# Mutating a minibinder against a molybdopterin synthase sulfur carrier subunit

The target was the molybdopterin synthase sulfur carrier subunit from unclassified Elusimicrobiota.

Target sequence: MAKVTVMIYTTLRKNLGTAKLELAGGNVREILDRLCDYKNPGVEDLIHDPEGNIRQHFVLTLNSEILDNKKTASVPVKDGDILHVFPPVSGG

Starting binder sequence: SRELLYRIILKLIKLEENGTITDDEAHRKAYKVHKAVGFDENEEEFSPDTMKFLEEFLKELEQ

The two are predicted to dock like this:
Amino acid sequence: MAKVTVMIYTTLRKNLGTAKLELAGGNVREILDRLCDYKNPGVEDLIHDPEGNIRQHFVLTLNSEILDNKKTASVPVKDGDILHVFPPVSGG
Amino acid sequence: SRELLYRIILKLIKLEENGTITDDEAHRKAYKVHKAVGFDENEEEFSPDTMKFLEEFLKELEQ
Repeated sequence: MAKVTVMIYTTLRKNLGTAKLELAGGNVREILDRLCDYKNPGVEDLIHDPEGNIRQHFVLTLNSEILDNKKTASVPVKDGDILHVFPPVSGG
Repeated sequence: SRELLYRIILKLIKLEENGTITDDEAHRKAYKVHKAVGFDENEEEFSPDTMKFLEEFLKELEQ
């Protein structure tokens, strides 16, 4: 399990009440699953569609590399990695 | 395409990491960009107006 810094932006920052968290996991999908469970159980619906996929237009980067939202389980993490999470915003 | 959105996001991360903008500034700019592109899961292409907005936004960031 690696300890990853998760930088939190846009609507997710308001929902979680924090700008960053340290979460543990073996891959990006596990980090996102732990993020969904942190403090606010309703966050899962914000991040995942009803089929369990990460919602379209979420931008995820690991150490400044854009990730494929459909392949997060295949992206390993290491201690000290930084994951940036930019959820979409309603309004367009 | 989402390429302009990704370029903007990567630029924001770079600016925040090198100290040019604060974390709060990066958040506010990201909010503005994501609001402009919206939440429409059925569209593969941004509208011409959205593309123009993103192009101008990126141009400002690169200055």

All structures and effects on binding described here were predicted by computer, and none was measured.

Trial 1. Leu10→Val and Phe46→Leu, made together in the starting binder, were predicted to be harmful. Leu10, in the first helix, had rested against the target's Ser64 and Ile66, whereas Phe46, in a loop, had no consistent partner. Valine may have been too short to replace leucine, but the variant could not be placed reliably on the target, and neither mutation was tested alone. The starting design remained the incumbent.

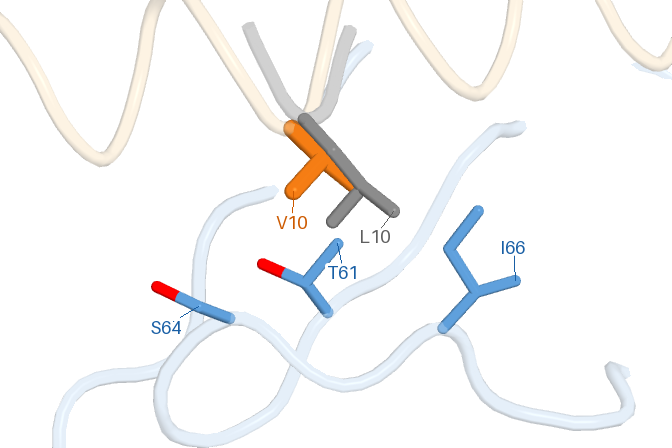
Leu10→Val, with the old side chain in gray, the new one in orange and the target's Thr61, Ser64 and Ile66 in blue. The close-ups each come from a single predicted structure, whose polar contacts are dashed; the discussion ignores those that don't recur across predictions.

Trial 2. With Ile13→Gln and Glu41→Asn, predicted affinity decreased sharply. Ile13, in the binder's first helix, had packed against the target's Thr61, His84 and Phe86, and the loop residue Glu41 had formed a salt bridge with target Arg55. No dependable binding geometry emerged. Making a packed side chain polar and removing a paired charge could each have been costly.

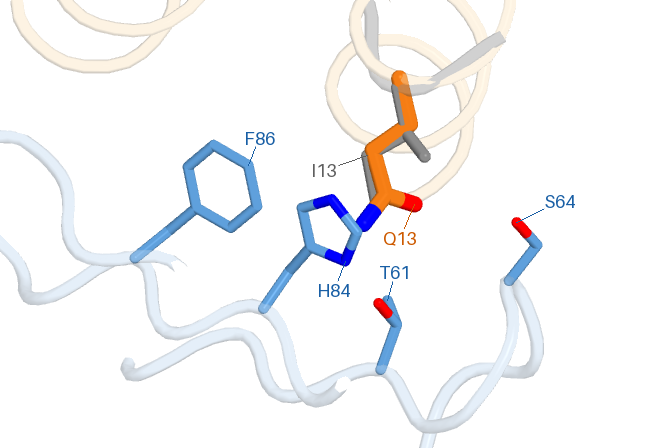
Ile13→Gln near target Thr61, Ser64, His84 and Phe86, with the variant superimposed on the earlier design's pose.

Trial 3. Ile9→Met scored far below the incumbent. From the first helix, isoleucine had met a hydrophobic patch formed by the target's Val59 and Phe86; with methionine, the binder's placement became uncertain. Both side chains are nonpolar, so the result suggested that this patch favored the compact, branched shape of isoleucine over a longer, flexible chain.

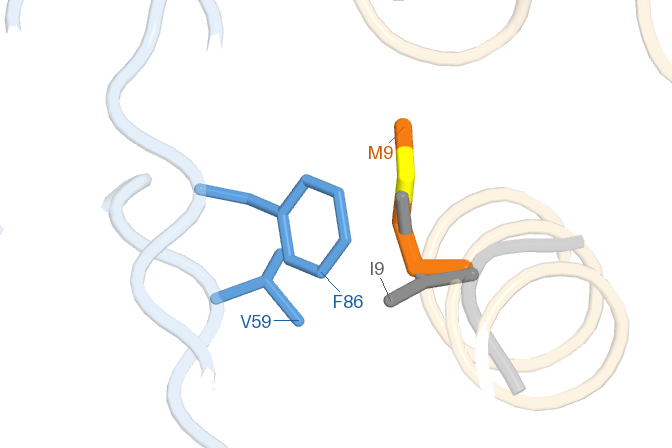
Ile9→Met beside the target's Val59 and Phe86.

Trial 4. His34→Asp, in the second helix, left predicted affinity about unchanged and was not kept. Histidine had lain against target Val59, Phe86 and Val89. Aspartate retained Val89 and turned to target Ser90, making hydrogen bonds that included one to its backbone. Elsewhere, binder Arg2 reached target His57, and binder Glu16 and Glu17 hydrogen-bonded to target His84 and Ser64, respectively, while binder Lys35 lost Val89. The new interactions may have offset the lost packing.

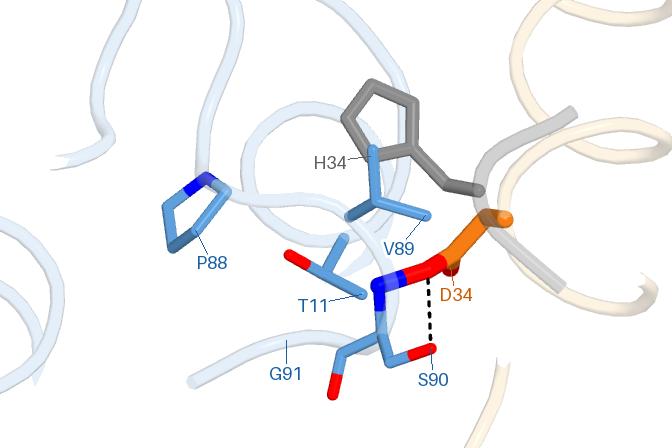
His34→Asp with target Thr11, Pro88, Val89, Ser90 and Gly91, the old binder superimposed on the new pose.

Trial 5. His34→Met was predicted to stabilize the complex, and this variant became the incumbent. Methionine preserved the contacts with target Val59 and Phe86 and exchanged Val89 for Thr10, while the binder's Phe39 picked up Val89. A flexible, nonpolar chain plausibly suited this largely hydrophobic surface better than a polar ring did.

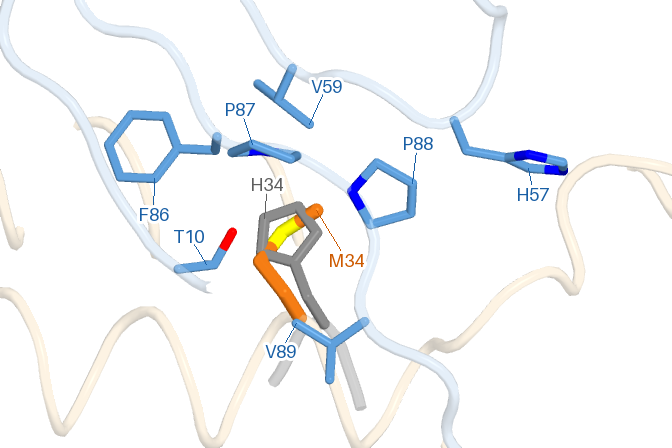
His34→Met among the target's Thr10, His57, Val59, Phe86, Pro87, Pro88 and Val89.

Trial 6. Glu17→Ala was predicted to be harmless, but brought no advantage and was not retained. The first-helix glutamate had only grazed target Ser64, Ile82 and His84, and alanine made no persistent contact. Binder Glu41 gained a backbone hydrogen bond to target His57. The side chain at position 17 apparently contributed little.

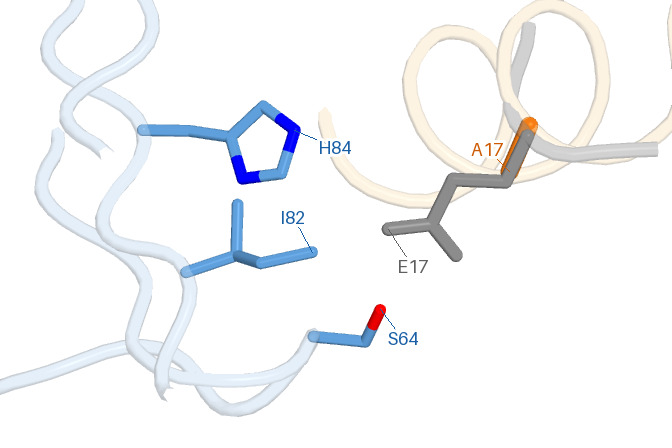
Glu17→Ala near the target's Ser64, Ile82 and His84.

Trial 7. The variant carrying Ile9→Gln and Lys35→Leu ranked far lower than the incumbent. Binder Ile9 had covered target Val59 and Phe86, and Lys35, in the second helix, had leaned on target Val89. The modelled complex was too uncertain to assign new contacts. A polar amide on the hydrophobic patch was a likely liability, given the sensitivity seen in trial 3, although the leucine could also have contributed.

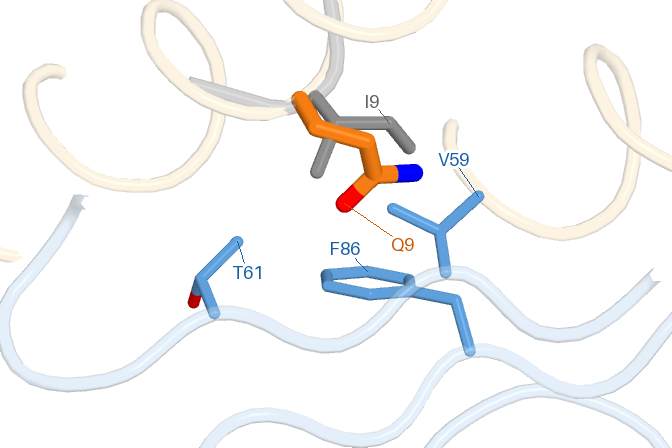
Ile9→Gln with target Val59, Thr61 and Phe86, the variant overlaid on the earlier design's pose.

Trial 8. Combining Ile13→Gln with Ala30→Leu was predicted to destabilize the complex severely. Both original residues had touched target Phe86, from different helices, and Ile13 had also met target Thr61 and His84. The variant found no well-defined position. Glutamine may have weakened the packing and leucine may have crowded it, but their effects could not be separated.

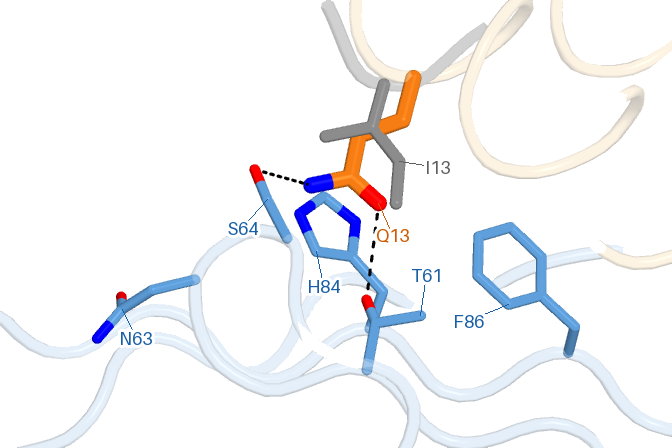
Ile13→Gln alongside the target's Thr61, Asn63, Ser64, His84 and Phe86.

Trial 9. Gly38→Ala scored level with the incumbent, which stayed in place. This second-helix glycine had brushed target Pro88, Val89 and Gly91, while alanine brushed only Val89. The neighboring binder residue, Phe39, lost its packing against target His57, Pro88 and Val89. Either those contacts mattered little, or alanine's greater preference for helices compensated.

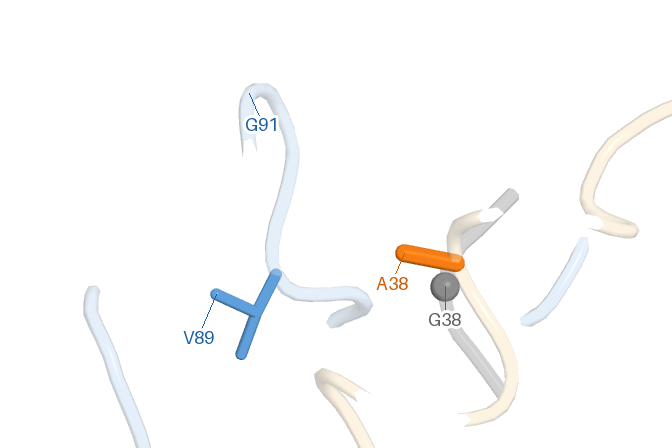
Gly38→Ala next to target Val89 and Gly91.

Trial 10. Predicted affinity hardly moved with Tyr6→Trp, so tyrosine stayed. It had spanned target Val59 and Ile66 from the first helix, whereas tryptophan contacted only Ile66. The position seemed to have room for a larger aromatic ring without benefiting from it.

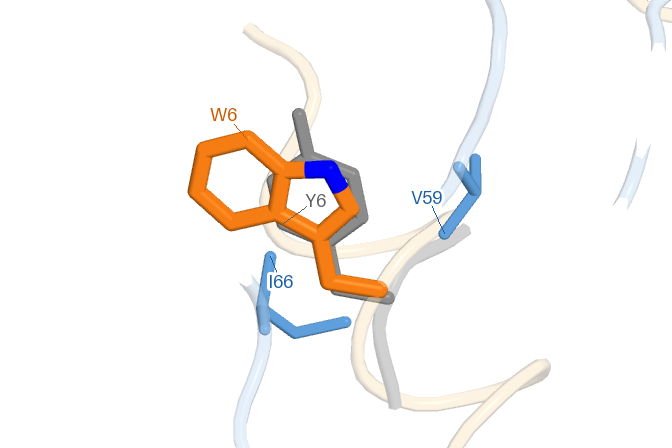
Tyr6→Trp with the target's Val59 and Ile66.

Trial 11. Ile13→Met ranked lower than the incumbent. Methionine reached the same target residues as isoleucine, namely Thr61, His84 and Phe86, although binder Phe39 lost touch with target His57. The local contacts did not explain the decline. As at position 9, a stiffer, branched side chain may have fitted more snugly.

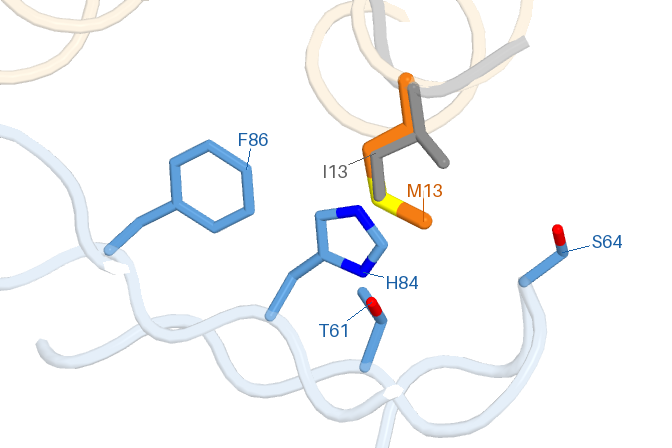
Ile13→Met facing target Thr61, Ser64, His84 and Phe86.

Trial 12. His27→Asp together with Phe39→Glu increased predicted affinity, and both second-helix mutations were carried forward. Like histidine, aspartate packed against target Tyr9 and Arg13 and hydrogen-bonded to the Thr10 backbone. It gave up packing on Thr10 but added a salt bridge to Arg13, as did binder Asp24. Glu39 only skimmed target Val89, where phenylalanine had covered His57, Pro88, Val89 and Ser90. Binder Met34 meanwhile traded target Val59 for Pro87 and Pro88. Pairing acidic side chains with the positive arginine was a plausible benefit, but neither mutation could be credited alone.

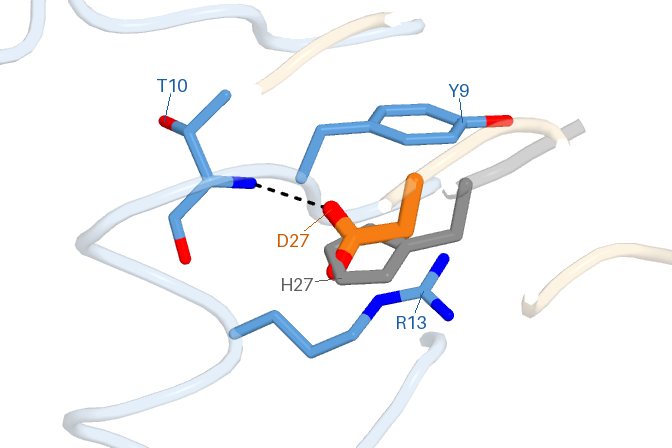
His27→Asp beside the target's Tyr9, Thr10 and Arg13.

Trial 13. Val37→Leu was predicted to be harmful relative to the new incumbent. Valine, in the second helix, had sat against target His57, which the longer leucine scarcely met. Binder Met34 gained packing on target Val89 but lost its backbone hydrogen bond there and its contact with Pro87. Binder Glu43 also lost a backbone hydrogen bond to His57. The extra bulk may have displaced this part of the binder.

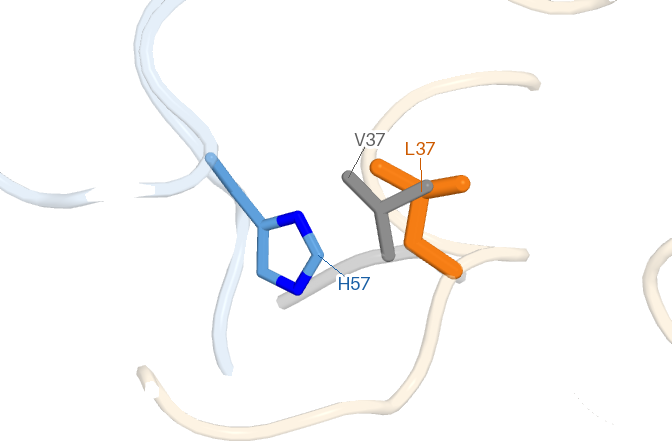
Val37→Leu near target His57.

Trial 14. Asp27→Asn ranked about even with the incumbent, and aspartate was kept. Asparagine maintained the hydrogen bond to the target's Thr10 backbone and the packing on Arg13, but not the contact with Tyr9. The salt bridges to Arg13 from binder positions 24 and 27 both disappeared. That this cost so little argued against charge pairing as the sole explanation for trial 12.

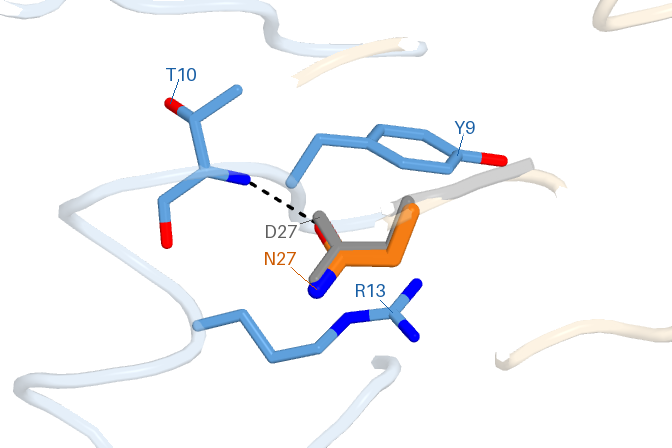
Asp27→Asn with target Tyr9, Thr10 and Arg13.

Trial 15. Asp40→Asn scored above the incumbent and was adopted. At the end of the second helix, both residues made a backbone hydrogen bond to target His57, so the contacts did not account for the gain. One possibility was that removing a negative charge eased repulsion from the binder's adjacent Glu39 and Glu41.

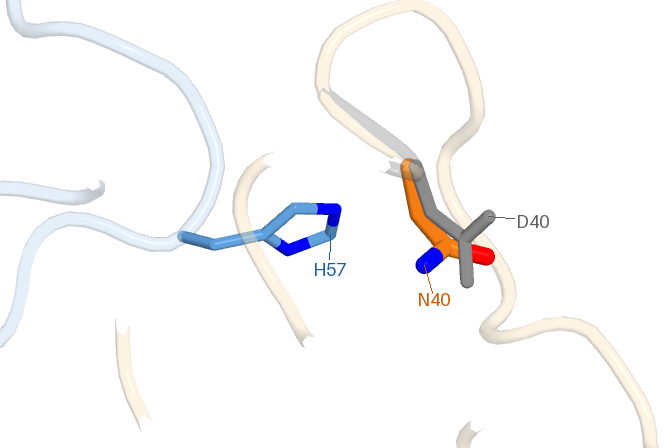
Asp40→Asn next to the target's His57.

Trial 16. Ala30→Gln caused a large decrease in predicted affinity. Glutamine kept alanine's contact with target Phe86 and also reached Thr10, but other second-helix residues lost interactions: Asp23 its backbone hydrogen bond to target Arg13, Asp27 its packing on target Tyr9, and Tyr31 its packing on target Lys14. A small side chain here probably let the helix lie close to the target, a reading also consistent with leucine in trial 8.

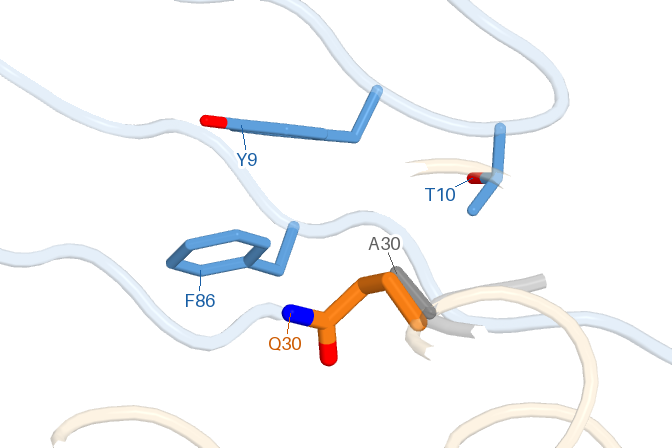
Ala30→Gln among target Tyr9, Thr10 and Phe86.

Trial 17. Leu5→Phe, in the first helix, was predicted to destabilize the complex greatly. Both side chains touched target Val59, but with phenylalanine the binder's Ile9 no longer did. Binder Tyr31 also lost target Lys14, binder Met34 moved from target Thr10 to Val89, and binder Glu41 gained target His57. The bulky ring may have disturbed the seating of both helices.

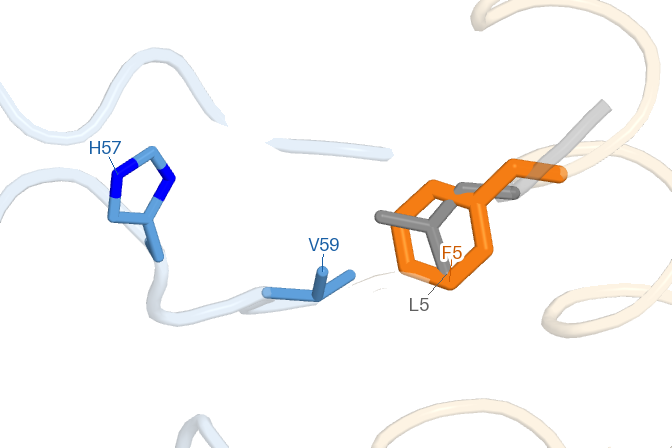
Leu5→Phe beside the target's His57 and Val59.

The best design overall was the incumbent from trial 15, carrying His27→Asp, His34→Met, Phe39→Glu and Asp40→Asn. It ranked far higher than the starting binder, and its interface was predicted with confidence.

Final binder sequence: SRELLYRIILKLIKLEENGTITDDEADRKAYKVMKAVGENENEEEFSPDTMKFLEEFLKELEQ

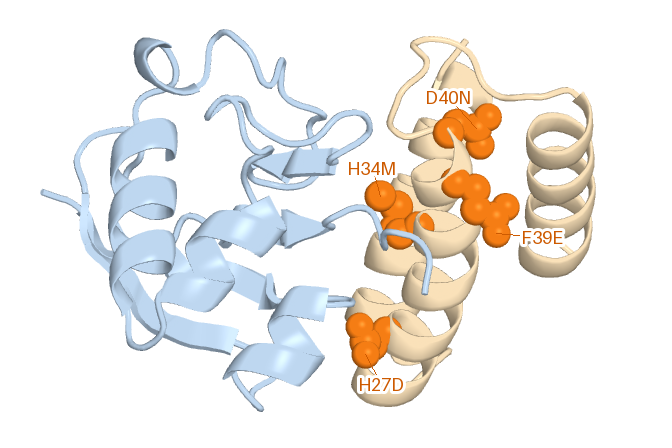
The whole final complex, with the target in pale blue, the binder in pale orange and the side chains that differ from the start as orange spheres.

For this target, the predictions favored closely fitted nonpolar side chains over its Val59 and Phe86. On the binder, that meant branched isoleucines at positions 9 and 13, a small alanine at 30 and methionine at 34, flanked by leucine at 5 and valine at 37. Position 6 accepted either tyrosine or tryptophan against target Ile66, while the case for leucine at 10 rested on a paired mutation.

Around that core, the predictions favored polar residues: aspartate or asparagine at binder position 27, hydrogen-bonded to the target's Thr10 backbone, and asparagine at 40, beside target His57. Acidic residues faced the target's Arg13 and Arg55, although no salt bridge was shown to be essential. The changes to avoid were added bulk at binder positions 5, 30 and 37, and methionine, or probably a polar side chain, in place of either core isoleucine.